A phenylalanine on one strand of the target offers its flat, nonpolar ring as a resting place for several binder side chains at once. The target is peptide deformylase from Chloroflexota, and the binder is a 77-residue minibinder. Every structure and binding outcome here is a computed prediction, with no assay behind it.

Target sequence: MATRRILQMEQPDDLLRLKRKSSRVTSFDVELARLVDDMVETMRAADGVGLSAPQVGVLRRAVTMEMPGEYEEREDGAFEEIKPPELFMLVNPEIVKIVDERQPMLEGCLSLPGRYADVPRAPQVTIKYRDVRGKEHRLRATDPLLAQCIQHEIDHLDGVLFTERIEDLTTLRDERRKPKRSRFRRPPREQDAAGEAMLPEARAATG

Starting binder sequence: MLDLIYTRAEDGIKFRIQVVEKDGKLFVRAKWKDKKGEDRTAIYLYNIFGSAFKIAREINMPFDDLVDLLRRMREEL

Here is the predicted structure of the unmutated complex.
């Protein structure tokens, strides 16, 4: 497995490629498997929720997505997994059902770092897709993050960027120059012992 | 470990947001006391957008503040 370069919307040649429609995969071979494995590693290294093959310069209809794991803290301080991270590797994904409802959902993209905006997305979609071995699957996505990510990544396969779907331009943010962290505050230290750690919830200080 | 307090403007509830390392993995943990006074916790495996989305939906916090927080933590790694 190897990471691949993520194409950037602000680079003209990259943008031209990102705007092209990707071709269906017709051969489920070792080259496809390597591409998808590289996409998973690339997505994880960039802390992405999703990645499409055109974002790594390959104009094929392949997508990877990974939903975060959910955990609980045990009495001994250990974290117990209650939902594992869920990895999806989708080849030739197609939306077969989509609810009429649209909700504004915050989006960013690994191909446009530091920029975010609300995009109207359906909170539920159903897709059909093939895995890397060519076996057919259906997925009913009722988790809004998964549903949003599916729509975002399929848009990439069609050369559609999330910025083209912004309806309320006042929601567009550019965070490349980081603001100061004045909106976050450390908890106050009433009987300060080494700063940390074992703060009760009553020590959650003013914002 | 990054450790910050967010106070939700609509009801004044205070949320402690931390990035925590356990067993070689990074997690985002939010702690707060709900309106009934009961302790609540949400913990997700660290992922800039995924963790921010899950936490922000759970506590109605601005997504971009969480994304900015988690992005800075990544730069420290």
């Amino acid at each position: 497995m190897a990471t691949r370069r993520i194409l950037q919307m602000e680079q003209p040649d990259d943008l031209l490629r990102l705007k092209r429609k990707s071709s269906r995969v017709t051969s489920f071979d070792v080259e496809l498997a390597r591409l998808v494995d590289d996409m998973v590693e690339t997505m994880r290294a960039a802390d992405g929720v999703g990645l499409s093959a055109p974002q790594v310069g390959v104009l094929r209809r392949a997508v990877t997505m990974e939903m975060p794991g959910e955990y609980e803290e045990r009495e001994d301080g250990a974290f117990e997994e209650i939902k594992p991270p869920e990895l999806f590797m989708l080849v030739n994904p197609e939306i077969v059902k989509i609810v009429d409802e649209r909700q504004p959902m915050l989006e960013g993209c690994l191909s446009l770092p530091g920029r975010y905006a609300d995009v109207p997305r359906a909170p539920q979609v159903t897709i059909k897709y093939r895995d890397v071995r060519g076996k057919e699957h259906r997925l009913r996505a009722t988790d809004p993050l998964l549903a949003q990510c599916i729509q975002h990544e399929i848009d990439h396969l069609d050369g559609v960027l999330f910025t083209e779907r912004i309806e309320d331009l006042t929601t567009l943010r550019d965070e490349r120059r980081k603001p100061k962290r004045s909106r976050f505050r450390r908890p106050p230290r009433e009987q300060d012992a080494a700063g940390e750690a074992m703060l009760p919830e009553a020590r959650a200080a003013t914002g | 470990m990054l450790d910050l307090i967010y106070t939700r403007a609509e009801d004044g509830i205070k949320f402690r947001i931390q990035v925590v390392e356990k067993d070689g993995k990074l997690f985002v943990r939010a702690k707060w006391k709900d309106k009934k006074g009961e302790d609540r916790t949400a913990i997700y495996l660290y992922n800039i957008f995924g963790s921010a989305f899950k936490i922000a939906r759970e506590i109605n916090m601005p997504f971009d503040d969480l994304v900015d927080l988690l992005r800075r933590m990544r730069e420290e790694l």

That phenylalanine is Phe79, and the binder's Val20, Lys22, Phe27 and Ile43 gather around it. The binder's fourth strand pairs with the backbone of target Gly69 and Tyr71, while its helices reach target Leu106, Tyr116 and Asp143. Each mutant derives from the incumbent, the best binder so far, and is judged against it.

## Mutant 1: positions 3 and 54

Introducing serine in place of Asp3 and threonine in place of Lys54 is predicted to lower binding. Asp3 has no steady partner, but Lys54 lies against target Pro68 and forms a salt bridge with target Asp143. Short, uncharged threonine cannot supply that bridge, a plausible cause, though the mutant has no reliable pose to inspect. The starting design stays.

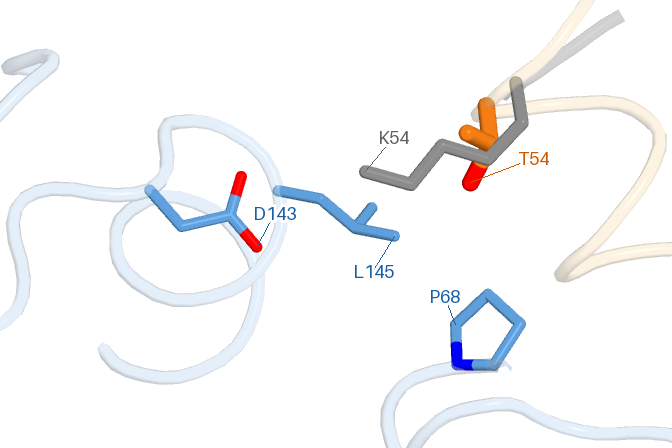
Threonine (orange) in place of Lys54 (gray), with target Pro68, Asp143 and Leu145 in blue. Only one of the repeated predictions is pictured each time, with dashes for its possible hydrogen bonds; the text follows the consensus of the predictions, so the two can differ.

## Mutant 2: positions 9 and 68

Between the incumbent and a mutant with proline in place of Ala9 and glutamate in place of Asp68, the better predicted binder is the mutant, by far. Neither original residue has a steady contact. In a shifted pose, Pro9 meets target Arg183, while Glu68 lies against target Pro179 and Phe184 and hydrogen-bonds to target Ser182. Binder Tyr6 and Thr7 also engage this loop. Recruiting the loop probably explains the gain, although neither substitution can be credited alone. Both are carried forward.

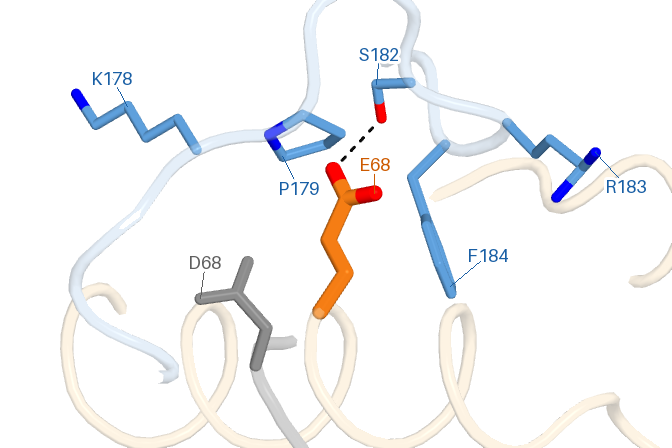
Glutamate in place of Asp68, beside target Pro179, Ser182 and Phe184.

## Mutant 3: positions 5 and 49

Serine in place of Ile5, with tyrosine in place of Phe49, greatly weakens the predicted interaction. Ile5 pairs with the backbone of target Arg185 and touches target Pro187; serine holds neither. Tyr49 keeps target Asp47 but trades target Tyr116 for Ala204 and Ala205. The pose shifts and binder Tyr6 leaves target Arg183 and Phe184, suggesting that the first strand has come away from the loop.

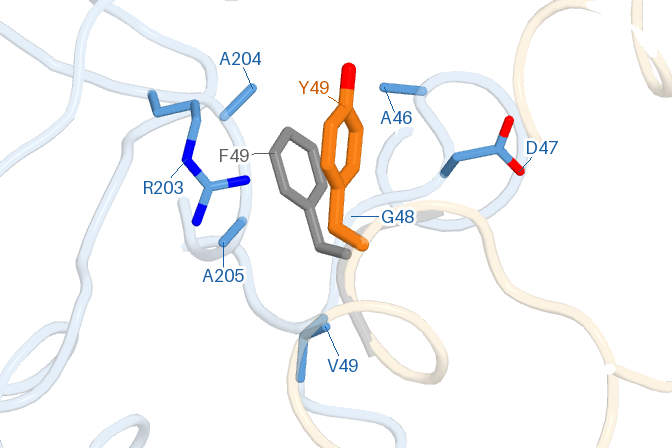
Tyrosine in place of Phe49, with target Asp47, Ala204 and Ala205.

## Mutant 4: positions 54 and 68

The sequence with threonine in place of Lys54 and leucine in place of Glu68 is expected to bind far more loosely. No dependable pose emerges. Threonine lacks the charge that pairs with target Asp143, and leucine's side chain cannot hydrogen-bond to target Ser182, so two separate anchors may be lost together.

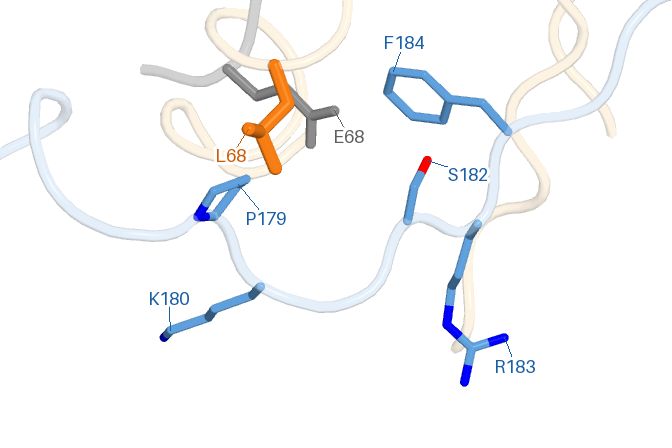
Leucine in place of Glu68, with target Pro179, Ser182 and Phe184.

## Mutant 5: positions 45 and 68

A binder with arginine in place of Leu45 and lysine in place of Glu68 is a much weaker predicted hit than the incumbent. Arg45 keeps the backbone hydrogen bond to target Gly69 and adds contact with target Tyr71. Lys68, in a shifted pose, gives up target Pro179, Ser182 and Phe184. The charge reversal is the likelier cause, since that loop is rich in lysine and arginine.

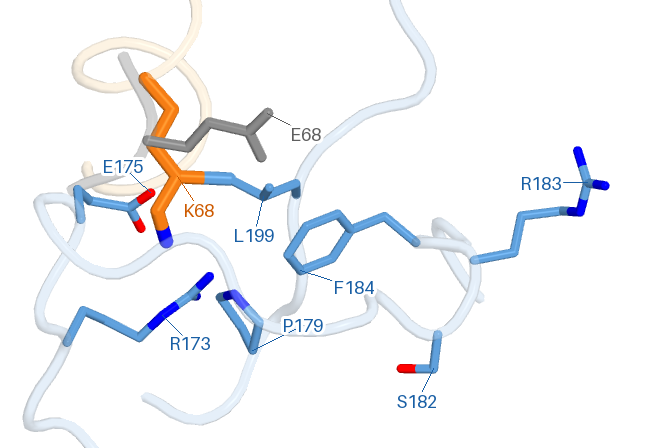
Lysine in place of Glu68, with target Pro179, Ser182, Arg183 and Phe184.

## Mutant 6: positions 44 and 74

With histidine in place of Tyr44 and serine in place of Arg74, the modelled grip loosens sharply. Histidine rests on target Glu70 as tyrosine does. Arg74 hydrogen-bonds to target Tyr116 and forms a salt bridge with target Glu175, whereas serine only grazes the latter. Position 74 therefore appears to need reach and positive charge.

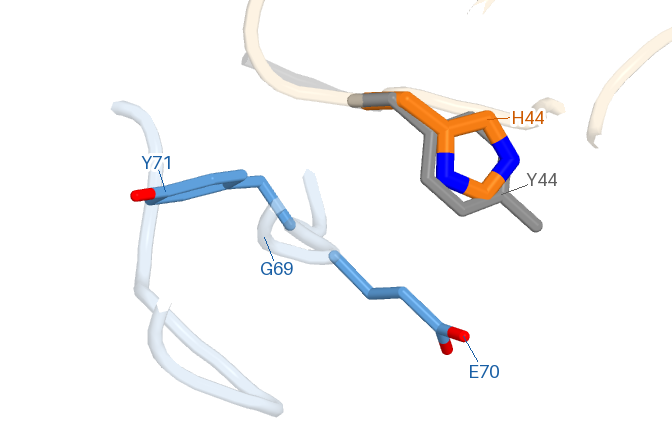
Histidine in place of Tyr44, beside target Gly69, Glu70 and Tyr71.

## Mutant 7: positions 57 and 64

Introducing lysine in place of Arg57 and asparagine in place of Asp64 is predicted to lower binding greatly. Lysine scarcely reaches target Pro144, on which arginine rests. Neutral Asn64 exchanges a salt bridge with target Arg173 for contact with target Leu106 and a hydrogen bond to target Asp118. The pose shifts, and binder Tyr6, Thr7 and Pro9 lose contacts with target Arg183, a cost the new interactions apparently cannot cover.

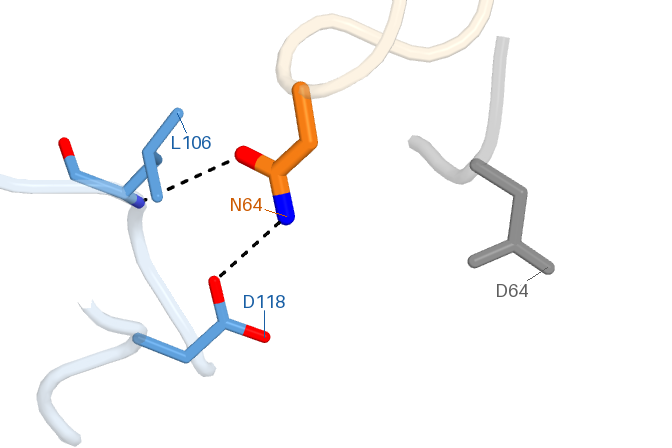
Asparagine in place of Asp64 near target Leu106 and Asp118, with the old binder laid onto the new pose.

## Mutant 8: positions 13 and 57

Between the incumbent and a mutant with tryptophan in place of Ile13 and proline in place of Arg57, the better predicted binder is the incumbent. Position 13 has no steady target contact in either form. Pro57 loses target Pro144 and, lacking a backbone amide hydrogen, may also disturb the binder's first helix.

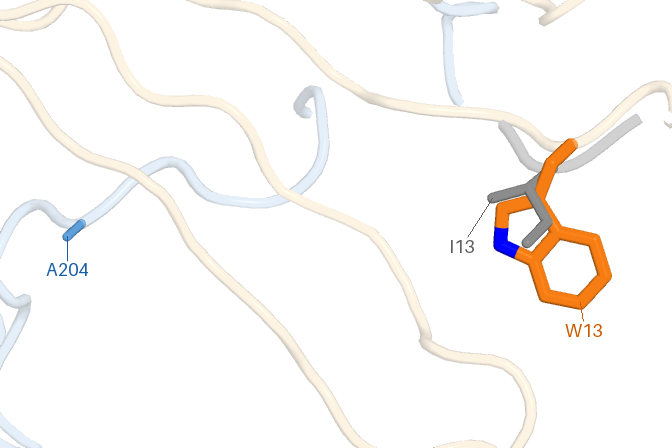
Tryptophan in place of Ile13, with target Ala204.

## Mutant 9: positions 48 and 63

Asparagine in place of both Ile48 and Phe63 strengthens the predicted interaction. Ile48 touches only target Asp47; Asn48 adds target Val49 and hydrogen bonds to the backbone of target Gly48 and Glu66. Asn63 gives up target Met105, stays against target Leu106, and hydrogen-bonds to target Asp118 and the backbone of target Pro104. Small amides seem to satisfy polar groups that hydrocarbon can only cover, though their separate shares are unknown. This mutant becomes the incumbent.

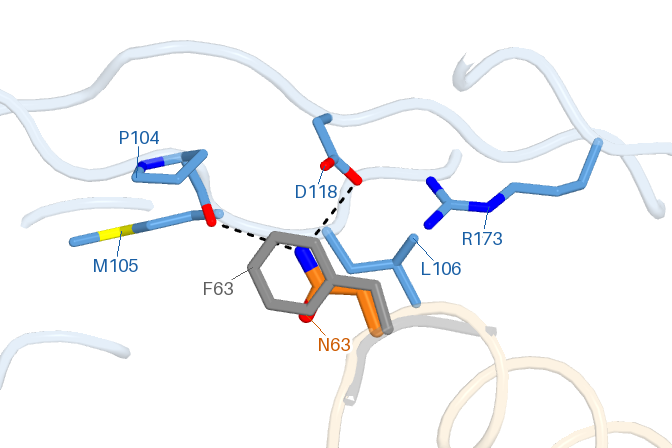
Asparagine in place of Phe63, among target Pro104, Met105, Leu106 and Asp118.

## Mutant 10: positions 6 and 9

The sequence with valine in place of Tyr6 and aspartate in place of Pro9 is expected to bind about as tightly as the incumbent. Valine still touches target Arg183 and Phe184, so the ring seems dispensable. Asp9 gains a salt bridge with target Arg183, perhaps offset as binder Met61 leaves target Phe184. Neither substitution is kept.

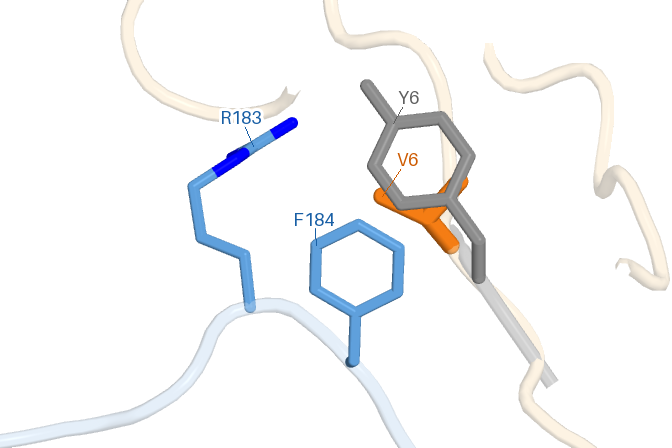
Valine in place of Tyr6, beside target Arg183 and Phe184.

## Mutant 11: positions 40 and 67

A binder with lysine in place of Arg40 and leucine in place of Val67 is a comparable predicted hit, and the incumbent stays. Position 40 has no steady partner either way. Leu67 retains target Leu106, Tyr116 and Glu175 and also reaches target Arg173, so a larger aliphatic group fits without evident benefit.

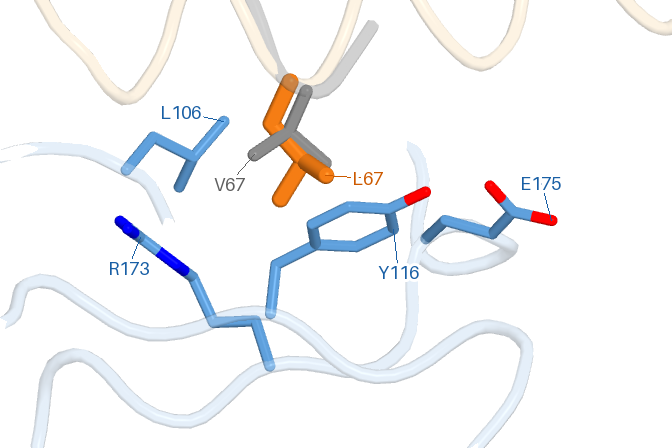
Leucine in place of Val67, among target Leu106, Tyr116, Arg173 and Glu175.

## Mutant 12: positions 5 and 9

With leucine in place of Ile5 and asparagine in place of Pro9, the modelled grip is about the same, and the incumbent stands. Unlike serine, leucine preserves the backbone pairing with target Arg185 and the contact with target Pro187, suggesting that nonpolar bulk matters here. Asn9 stays against target Arg183 and hydrogen-bonds to it, while binder Asp65 loses its salt bridge to that arginine.

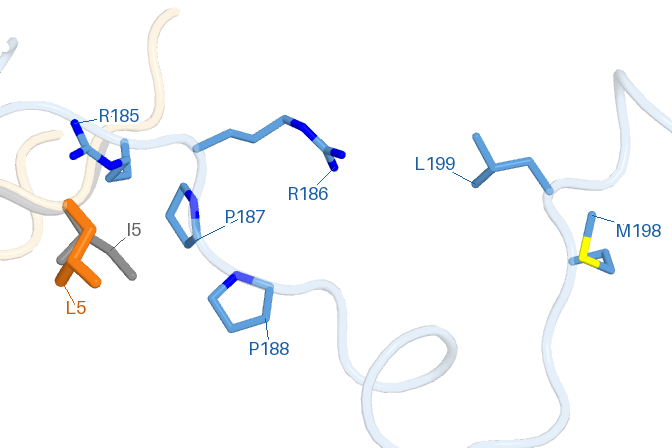
Leucine in place of Ile5, beside target Arg185 and Pro187.

## Mutant 13: positions 48 and 68

Introducing proline in place of Asn48 and aspartate in place of Glu68 is predicted to leave binding essentially intact. Pro48 forfeits the asparagine's hydrogen bonds, but in a shifted pose binder Asn47 bonds to target Gly48, possibly compensating. Asp68 holds target Pro179, Ser182 and Phe184, although it has no steady contact in the starting design. In this setting, either acid appears to serve. The incumbent is retained.

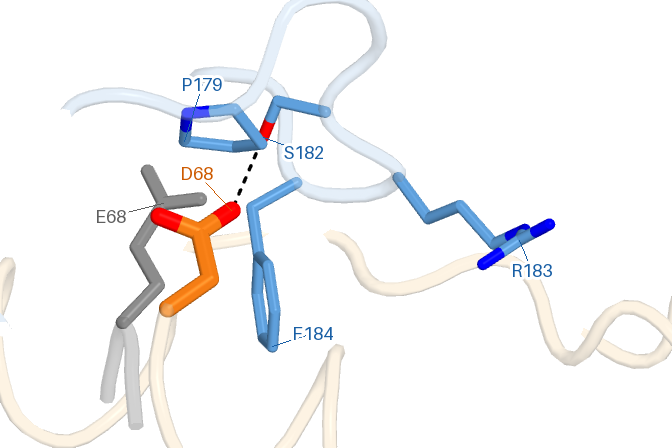
Aspartate in place of Glu68, beside target Pro179, Ser182 and Phe184.

## Mutant 14: positions 27 and 50

Between the incumbent and a mutant with lysine in place of Phe27 and valine in place of Gly50, the incumbent is by far the better predicted binder. Lys27 still touches target Tyr71 and Phe79, but brings a charge to an aromatic patch. Val50 presses on target Val49 and Pro68, which glycine merely brushes, and may crowd them. Binder Lys31 also loses its salt bridge to target Glu73, and binder Asn48 its hydrogen bond to target Gly48. Either substitution could be responsible.

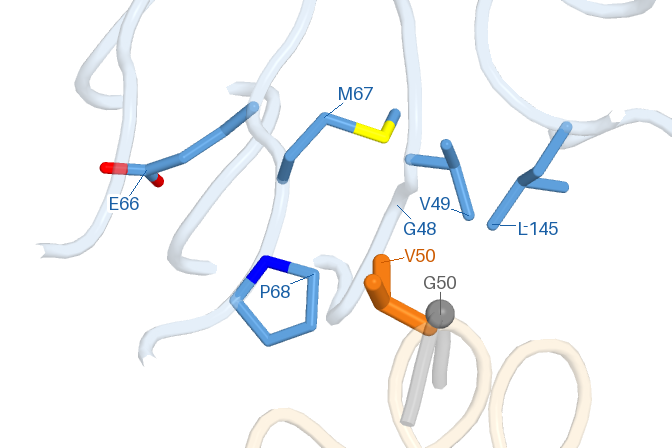
Valine in place of Gly50, among target Val49, Pro68 and Leu145.

## Mutant 15: positions 3 and 74

Glutamine in place of Asp3, with lysine in place of Arg74, leaves the predicted interaction about the same. Gln3 still rests on target Pro187. Lysine keeps both the hydrogen bond to target Tyr116 and the salt bridge with target Glu175, consistent with a need for a long cation. Neither substitution is adopted.

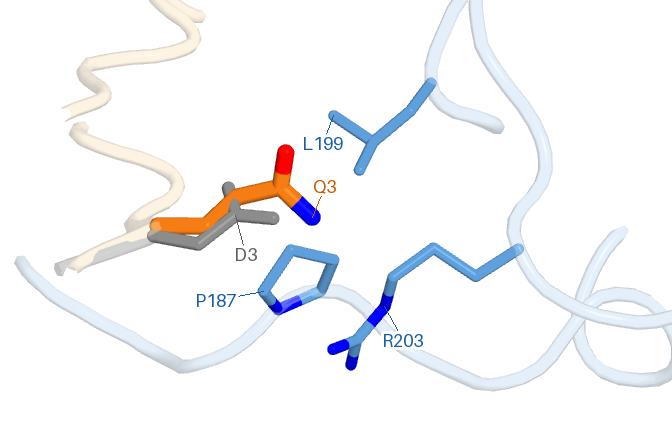
Glutamine in place of Asp3, with target Pro187, Leu199 and Arg203.

## What the target favors

The best design overall is mutant 9, which differs from the start by Pro9, Asn48, Asn63 and Glu68 and is predicted to bind far better.

Final binder sequence: MLDLIYTRPEDGIKFRIQVVEKDGKLFVRAKWKDKKGEDRTAIYLYNNFGSAFKIAREINMPNDDLVELLRRMREEL

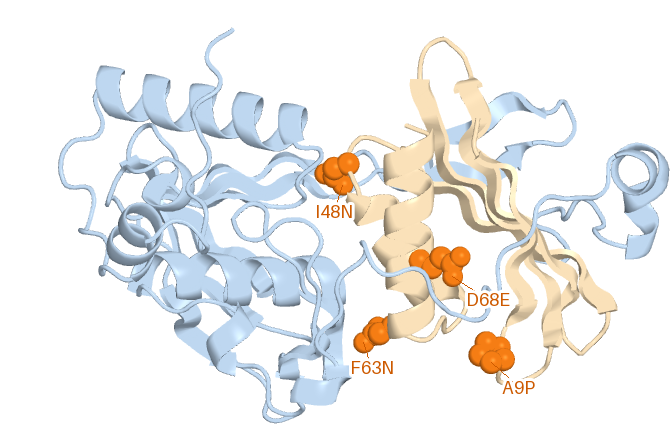
The final complex, with the target pale blue, the binder pale orange and the side chains that differ from the start as orange spheres.

The predictions favor a binder that holds both the aromatic patch at target Tyr71 and Phe79 and the basic loop around target Phe184. The patch takes binder Phe27 and backbone pairing from the fourth strand. The loop takes a bulky aliphatic residue at binder position 5 and an acid at 68. Between them, the favored binder has Lys54 facing target Asp143, Arg57 on target Pro144, Asp64 facing target Arg173, and arginine or lysine at 74 for target Tyr116 and Glu175. Asparagines at 48 and 63 help as a pair, while positions 3, 6, 9, 40, 48 and 67 tolerate some variation.

Because substitutions come in pairs, each preference is an inference. The predictions argue against shortening or neutralizing the salt-bridging side chains at 54, 64 and 74, and against leucine or lysine at 68, serine at 5, proline at 57, and a charge at 27 combined with added bulk at 50.